# Side-chain replacements in an antibody Fv against a plasmid stabilization system protein

A lysine on a loop near the C-terminus of the target, a plasmid stabilization system protein, faced a cluster of acidic heavy-chain residues in the starting antibody Fv. All structures and effects described here were predicted by computation, and none was checked in the laboratory.

Target sequence: MDRYTVNTPQTIFDQIKSIKNYIQDVLLSPDAALKTSQLLLEGIKSLQTFPERGFDADEKVGRQISKQYKTFGIVIANRKYLLFYNINTEDKIVNVTHLLPVKSDYAKLFL

Starting Fv: VH: EVQLEQSGAELMKPGASVKISCKATGYIIIFHVIEWIKQRPGHSLEWIGEILIVVDLGYYNEKVKGKVTFTADASSNTAYMQLSSLTSEDSAVYYCARDLADYIYWGQGTTLTVSS VL: DIELTQSPATLSVTPGDSVSLSCRASQSDDSEQHWYQQKSHESPRLLIKYAHILGSGIPSRFSGSGSGTDFTLSINSVETEDFGVYFCQQDDSDGATFGGGTKLDIK

Predicted complex (target, then binder):
């Protein structure tokens, strides 16, 4: 089974921190905040194996998101988030590109 | 303007199947979660389930397992709910809804009457 | 299975009164609690999300509070447009559950 290096930009980690802080401080749900941040990190880490399992995000968006690689997506964190990434199969690198709440107007990011 | 327009009222016989449509305008439905909700006359709201259209996956209330199927058609920007083996207990108003952050877009409701 | 008990079933008030509606959950976990309003012959409307966050376009006379198993919707100075049925909802990883509703009637 191939093992990939998952390249995650700092902006994604900053986003996870912001999500955790929002749930903790605005929604007043500290246990849910910890659980959610944990599940998000686990979802990203899961791309180390079989990242090709994701759906074709380019097809769903209707255009090629990355100029060089095909973009995939998976649903993580108990149906609440989408994780978009591309795969460099030759170098065994997964590049995480987007973390999106499923109940958001994220389509506008690609129009 | 974002709108969900549902198919019209249905009068069905017991044992039949029906397919209720929920057409979106003002946005692309494939990127969204569509909720389905039942309300019998004089009763509370009942969550039927939701479809995450981007992954084509339905999540169903356990009480309706085997009775309900969610589908979607990206080319017509329409979500569907099919109910099978209809009984009088299926007589209700059915809503589709798009749940976003601090607002929910609701369809107008589809009245289903199951009468022998 | 989570059950939601709303009380009272019916509340009769005069416009200008302030009222509180109760929702009690049978258990508390990582679930999310919300409030909806439904007027006669209309689709429901979101009022409060996550127990205390006002929905978009909802007047500030509505507020929500509570945690764990006990939740309250408050309406400060009821207006004639506020009469209708109010539902609480609890949303968790297994789905959503609605309470039986509280009908707010004119006295």
């Amino acid at each position: 089974m191939d093992r990939y290096t998952v390249n995650t930009p700092q902006t994604i980690f900053d986003q996870i921190k912001s999500i955790k802080n929002y749930i903790q401080d605005v929604l007043l749900s500290p246990d849910a905040a910890l659980k959610t941040s944990q599940l998000l990190l686990e979802g990203i880490k899961s791309l180390q194996t079989f990242p090709e399992r994701g759906f074709d995000a380019d097809e769903k968006v209707g255009r090629q998101i990355s100029k060089q690689y095909k973009t995939f997506g998976i649903v993580i964190a108990n149906r609440k988030y989408l994780l978009f990434y591309n795969i460099n199969t030759e170098d065994k690198i997964v590049n995480v590109t987007h973390l999106l709440p499923v109940k958001s107007d994220y389509a506008k990011l690609f129009l | 303007e974002v709108q969900l327009e549902q198919s019209g009222a249905e009068l069905m016989k017991p044992g039949a199947s029906v397919k209720i449509s929920c057409k979106a305008t003002g946005y692309i439905i494939i990127f969204h979660v569509i909720e389905w909700i039942k309300q019998r006359p004089g009763h509370s709201l009942e969550w039927i389930g939701e479809i995450l259209i981007v992954v084509d996956l339905g999540y169903y209330n356990e009480k309706v397992k085997g009775k309900v199927t969610f589908t979607a058609d990206a080319s017509s920007n329409t979500a569907y709910m099919q109910l099978s083996s209809l009984t009088s207990e299926d007589s209700a108003v059915y809503y589709c809804a798009r749940d976003l952050a601090d607002y929910i877009y609701w369809g107008q409701g589809t009245t289903l009457t199951v009468s022998s | 299975d989570i059950e939601l008990t709303q009380s009272p079933a019916t509340l009769s008030v005069t416009p200008g009164d302030s009222v509180s509606l109760s929702c009690r959950a049978s258990q508390s976990d990582d679930s999310e609690q919300h409030w909806y309003q439904q007027k006669s012959h209309e689709s429901p409307r979101l009022l409060i999300k996550y127990a205390h966050i006002l929905g978009s376009g909802i007047p500030s006379r509505f507020s929500g509070s509570g945690s764990g198993t006990d939740f309250t919707l408050s309406i400060n100075s009821v207006e004639t447009e506020d009469f209708g049925v109010y539902f609480c909802q609890q949303d968790d990883s297994d789905g959503a559950t609605f309470g039986g509703g509280t009908k707010l009637d004119i006295k």

Residues were numbered sequentially along each chain rather than by an antibody convention. Those marked heavy-chain or light-chain belong to the Fv, and all others to the target.

The lysine, K103, formed salt bridges with heavy-chain E35, E50 and D99. Elsewhere, the heavy chain covered a largely nonpolar surface that included F55, V61, V75 and Y106, while the light chain reached K80 and the helix end around L27. Each variant was made from, and compared with, the template, meaning the best design up to that point.

## The heavy-chain loops and the edge of CDR-L1

Heavy-chain F31Y/L52E/D99E with light-chain H52K greatly reduced predicted binding. In the template, heavy-chain F31 lay against K60, V61, Y106 and A107, heavy-chain L52 covered V75, and heavy-chain D99 paired with K103. Light-chain H52 hydrogen-bonded to the V26 backbone. The variant could not be placed reliably on the target, so its contacts were unknown. A hydroxyl and a carboxylate may have been costly on nonpolar surfaces, but no replacement could be singled out.

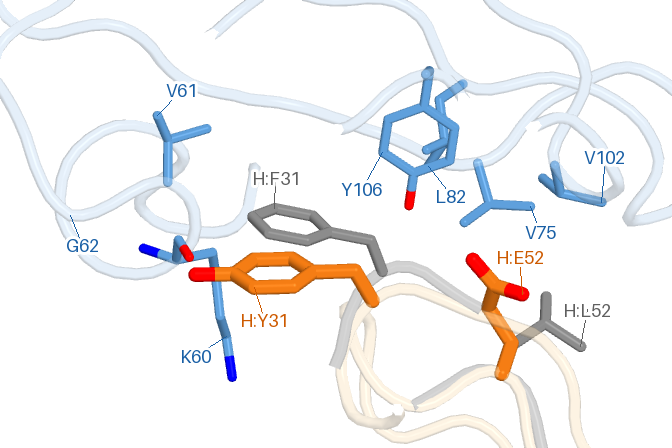
Heavy-chain F31Y/L52E laid onto the template's pose near target V61, V75 and Y106, with old side chains in gray, new ones in orange and target residues in blue. Here and below, any dashes link polar atoms that lie close in one sampled model; the text follows the consensus of the predictions, so the two can differ.

Heavy-chain V55M with light-chain D30E was computed to be unfavorable. The methionine, in CDR-H2, touched the same F55 and V75 as the valine had, so its extra length found no new partner. In CDR-L1, the glutamate failed to keep the aspartate's salt bridge to K35 despite carrying the same charge. Either change could have been responsible.

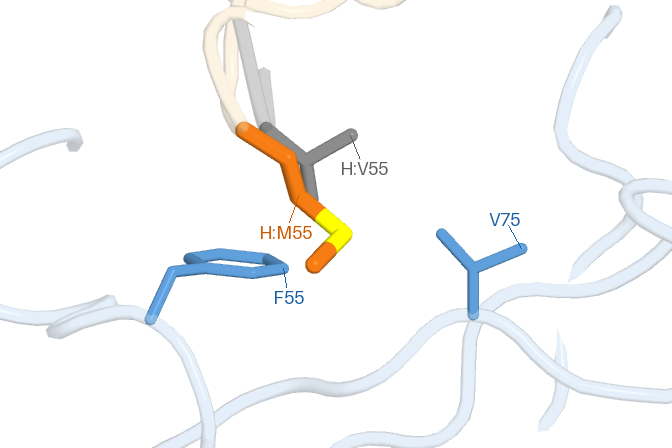
Heavy-chain V55M beside target F55 and V75.

Predicted binding also fell with heavy-chain V33L/E35Y/L100Y and light-chain D30W. Heavy-chain L33 lost the valine's contacts with V102 and K103, and heavy-chain Y100 shifted from S104 to D105. The tryptophan exchanged the K35 salt bridge for packing on A32 and T36. K103 lost its salt bridges to heavy-chain positions 35 and 50, suggesting that bulkier residues disturbed its surroundings. New pairing of light-chain D91 with R79 and K80 apparently did not compensate.

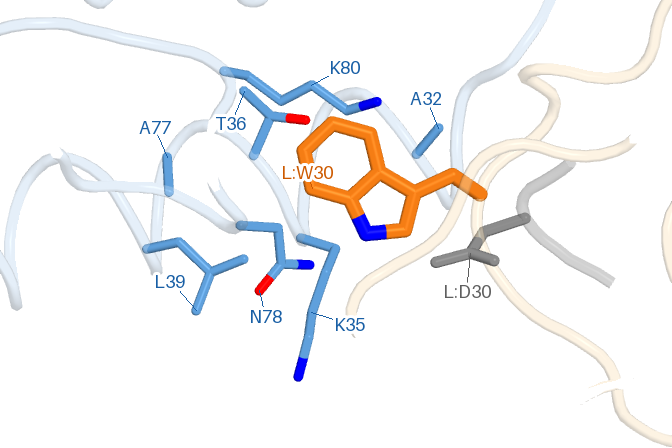
Light-chain D30W near target A32, K35 and T36.

## CDR-H2 and the surface around target F55

With heavy-chain V55A alone, predicted binding was greatly improved. The alanine kept contact with F55 but gave up V75, which was taken over by heavy-chain L57. Heavy-chain D56 gained a salt bridge to K60, while heavy-chain F31 lost contact with that lysine. Removing the branched side chain probably let the loop settle so that its neighbors could engage, a reading consistent with the earlier methionine variant. This variant became the template.

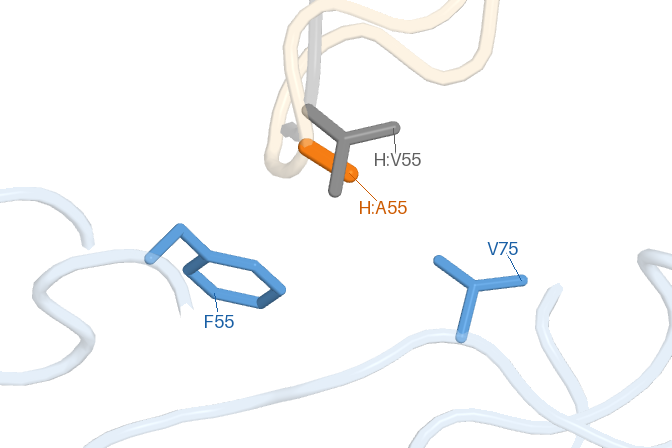
Heavy-chain V55A with target F55 and V75.

The combination of heavy-chain V54F/L57F/D99W and light-chain D92Q reduced predicted binding. Heavy-chain F54 spread onto A57, V61, F84 and Y106, and light-chain Q92 made a backbone hydrogen bond to R79. However, neither heavy-chain F57 nor heavy-chain L52 now covered V75. The tryptophan lay against K103 but could not pair with its charge, and the heavy-chain E35 salt bridge also disappeared. These losses may have outweighed the added packing, even though light-chain E32 reached K103.

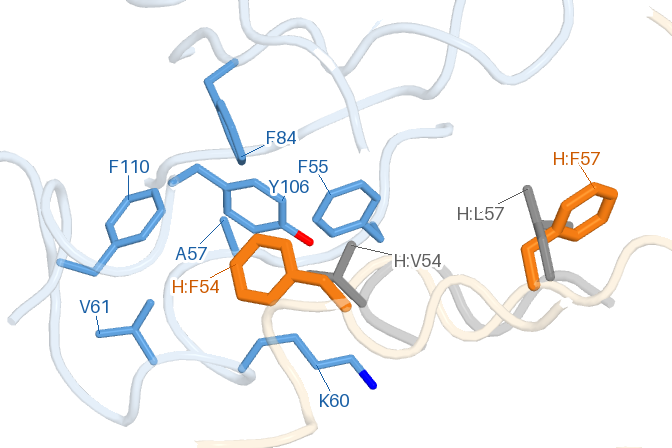
Heavy-chain V54F/L57F with target F55, K60, V61, F84 and Y106.

## CDR-L1, CDR-H3 and neighboring loops

Heavy-chain L100S with light-chain D30L/S31P/E32D was computed to be favorable. Light-chain S31 had lacked a stable partner, whereas the proline rested on L27 and S29 and may have stiffened the loop. Light-chain D30 had only grazed A32 in this template, and the leucine lay against K80. The shorter light-chain D32 preserved the K80 salt bridge. Heavy-chain S100 gave up packing on S104, and light-chain H52 slipped off L27 and L28, while heavy-chain F31 gained F110 and L111. Better CDR-L1 packing was a plausible cause, though it was not isolated. All four replacements were carried forward.

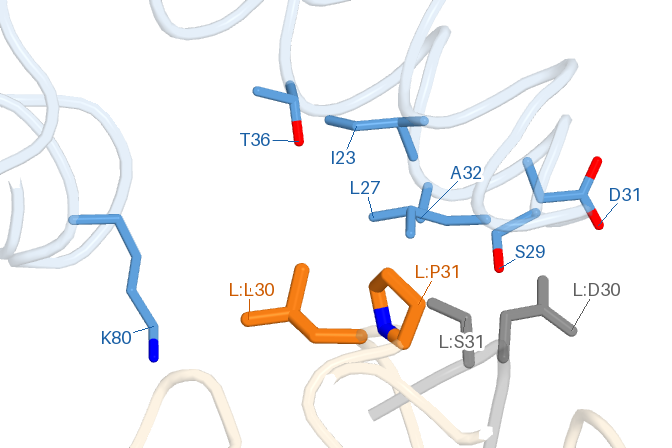
Light-chain D30L/S31P near target L27, S29, A32 and K80.

Heavy-chain A101L left predicted binding essentially unchanged. The alanine had only brushed K103, while the leucine reached S104, and light-chain D29 gained a salt bridge to K35. A small polar serine probably offered little for a leucine to bury. The template kept its alanine.

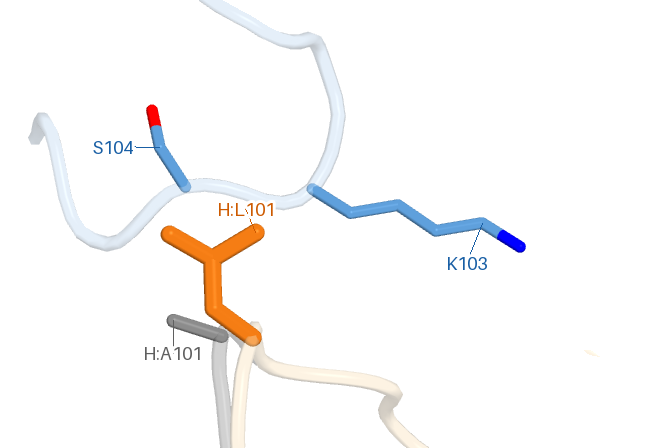
Heavy-chain A101L next to target K103 and S104.

A large reduction in predicted binding followed heavy-chain D56Y/Y59D/S100Y with light-chain G95S. Heavy-chain Y56 lost the salt bridge to K60. Heavy-chain D59 added one to R79, where the tyrosine had only packed, but heavy-chain E50 lost its own, so the arginine in effect changed partners. Heavy-chain Y100 gained a hydrogen bond to D105, and light-chain S95 lacked even the glycine's faint contact with R79. The loss of established charge pairs may have dominated.

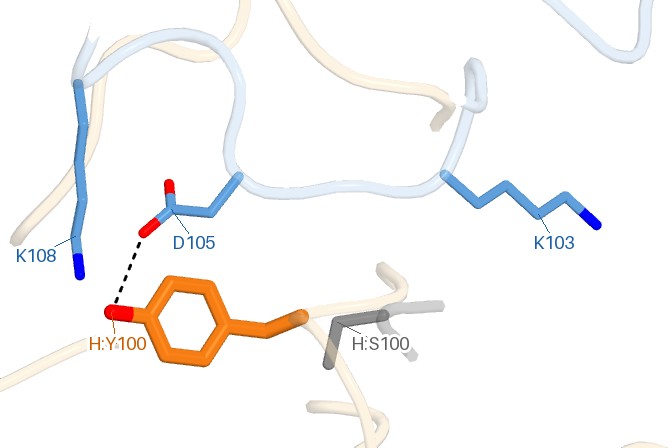
Heavy-chain S100Y with target K103, D105 and K108.

## The target loop at V102 and K103

Predicted binding was improved by heavy-chain V33P with light-chain D29V. The proline, in CDR-H1, retained V102 but no longer touched K103, which also lost its salt bridge to heavy-chain E50. Light-chain V29 made no lasting contact, and the aspartate before it had scarcely reached A32. Heavy-chain F31 returned to K60 from F110 and L111, and light-chain H52 regained L27 and L28. The direct contacts did not explain the gain, which may have arisen from loop shape. Both replacements entered the template.

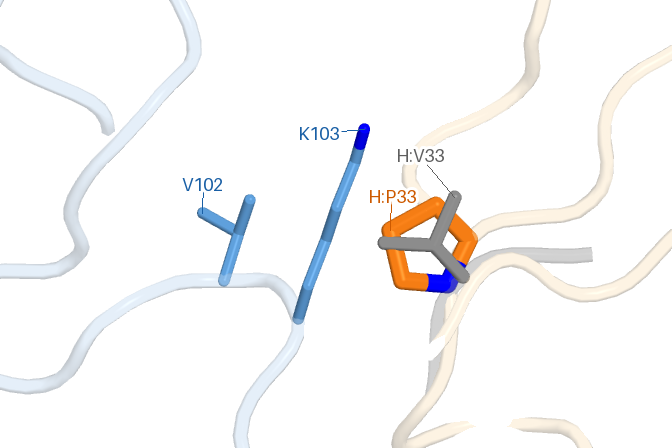
Heavy-chain V33P beside target V102 and K103.

Heavy-chain P33L/D99E was computed to be unfavorable. The leucine contacted K103 instead of V102, and the glutamate kept the salt bridge to K103. Farther away, K60 lost both heavy-chain F31 and D56, although heavy-chain L52 gained L82 and V102. Longer side chains at the K103 loop may have shifted the heavy chain away from K60.

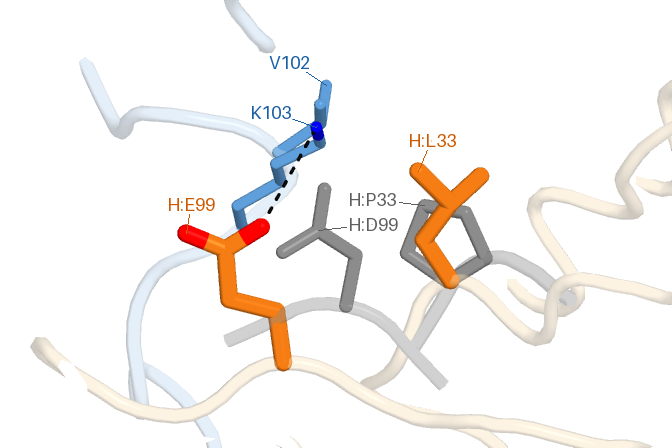
Heavy-chain P33L/D99E against target V102 and K103.

Heavy-chain I28L/I30L/D56G/D99E likewise reduced predicted binding. Heavy-chain L28 made fuller contact with L111, heavy-chain L30 stayed on K60, and heavy-chain E99 again paired with K103. Glycine, however, removed the salt bridge from position 56 to K60, and heavy-chain F31 and L52 lost K60 and V75, respectively. Heavy-chain H32 picked up S104 and D105. The weaker hold on K60 was a possible cause, but a cost from D99E could not be excluded.

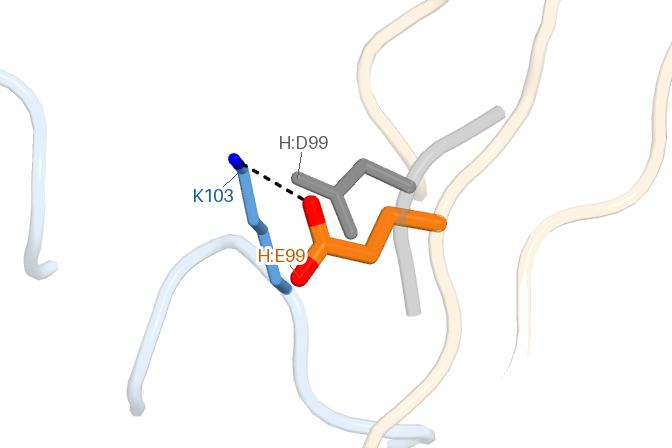
Heavy-chain D99E facing target K103.

## The light-chain rim and the flanks of CDR-H2

Predicted binding was about the same after light-chain L30H. In this template the leucine only skimmed L28, S29 and A32. The histidine packed against L28 and S29 and hydrogen-bonded to S29 and the L27 backbone. Such bonds at the rim may merely have replaced bonds to water. The leucine was retained.

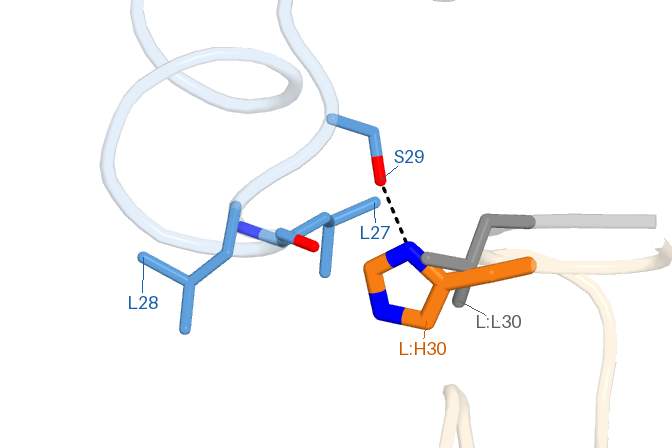
Light-chain L30H near target L27, L28 and S29.

Heavy-chain L57I/Y59L with light-chain D32N/D92Y lowered predicted binding. The new heavy-chain residues kept their respective partners, V75 and R79. Neutral light-chain N32 lost the salt bridge to K80, and the backbone hydrogen bonds from light-chain positions 92 and 93 to R79 both disappeared. Removing two acids beside this basic pair was the likeliest explanation.

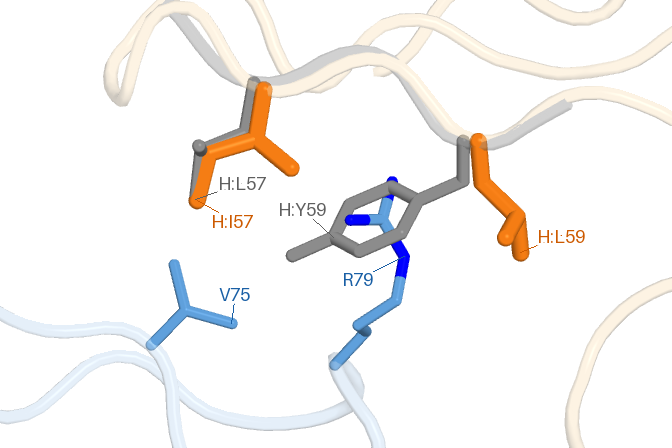
Heavy-chain L57I/Y59L with target V75 and R79.

Heavy-chain F31E/V54W/L57V with light-chain H52M was computed to be strongly unfavorable. The glutamate kept the backbone hydrogen bond to Y106 and contact with A107, but lost the ring's packing on K60, V61 and Y106. The tryptophan reached these residues, along with F84 and F110, yet left F55 and L82. Heavy-chain V57 fell short of V75, and light-chain M52 kept L27 and L28 but lost the hydrogen bond to V26. A larger aromatic residue apparently could not offset these combined losses.

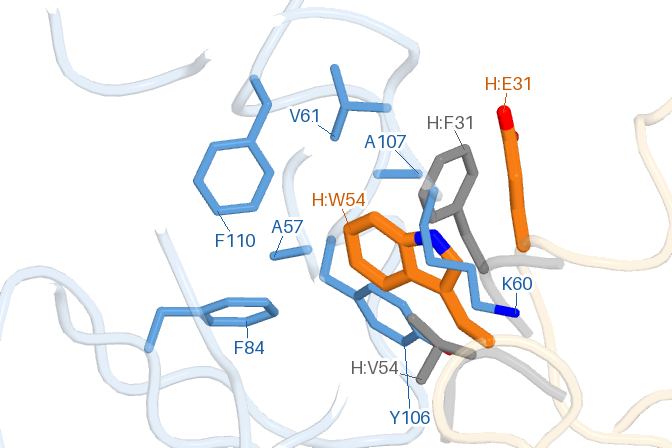
Heavy-chain F31E/V54W among target K60, V61, F84, Y106 and F110.

Light-chain S93Y made no appreciable difference to predicted binding. The tyrosine added contact with K80 while keeping the serine's packing on N78 and hydrogen bond to R79. That bond came from the CDR-L3 backbone, which may explain the tolerance. The replacement was not adopted.

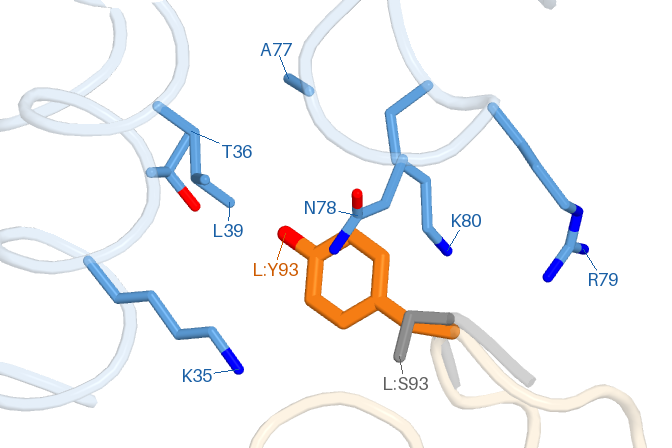
Light-chain S93Y near target N78, R79 and K80.

## What the predictions favored at this site

The best design carried heavy-chain V33P/V55A/L100S and light-chain D29V/D30L/S31P/E32D. Its interface was modelled with confidence, and its predicted binding was greatly improved over the start.

Final Fv: VH: EVQLEQSGAELMKPGASVKISCKATGYIIIFHPIEWIKQRPGHSLEWIGEILIVADLGYYNEKVKGKVTFTADASSNTAYMQLSSLTSEDSAVYYCARDSADYIYWGQGTTLTVSS VL: DIELTQSPATLSVTPGDSVSLSCRASQSVLPDQHWYQQKSHESPRLLIKYAHILGSGIPSRFSGSGSGTDFTLSINSVETEDFGVYFCQQDDSDGATFGGGTKLDIK

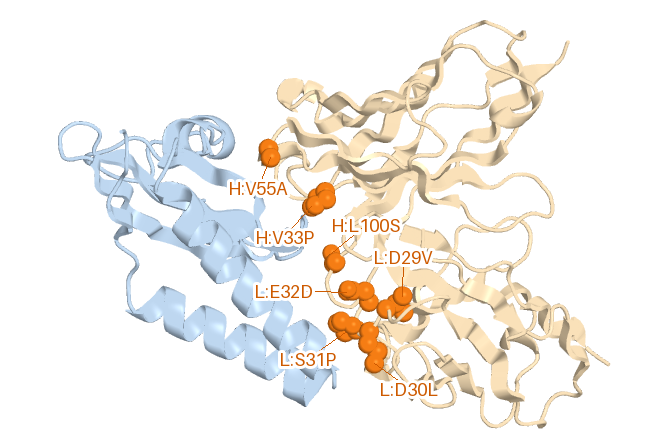
The final complex, with the target in pale blue, the Fv in pale orange and side chains that differ from the start as orange spheres.

The predictions favored an acidic partner for each of the site's main basic residues: heavy-chain D56 for K60, heavy-chain E50 for R79, light-chain D32 for K80, and heavy-chain D99 with light-chain D91 for K103. Nonpolar packing came from heavy-chain F31 on V61 and Y106, heavy-chain V54 on F55 and L82, and heavy-chain L52 and L57 on V75. Light-chain H52 and the backbone of light-chain positions 92 and 93 supplied hydrogen bonds to V26 and R79.

The clearest preference, and the only gain traced to a single replacement, was for a small residue, alanine, at heavy-chain position 55. Prolines at heavy-chain position 33 and light-chain position 31 were favored as parts of combinations. Extra contacts from light-chain H30, light-chain Y93 or heavy-chain L101 brought no computed benefit. The changes to avoid, although seen only in combinations, were removing the acids facing K60 and K80, making heavy-chain F31 more polar, lengthening heavy-chain D99, and placing leucine at heavy-chain position 33 or large aromatic residues at heavy-chain position 54.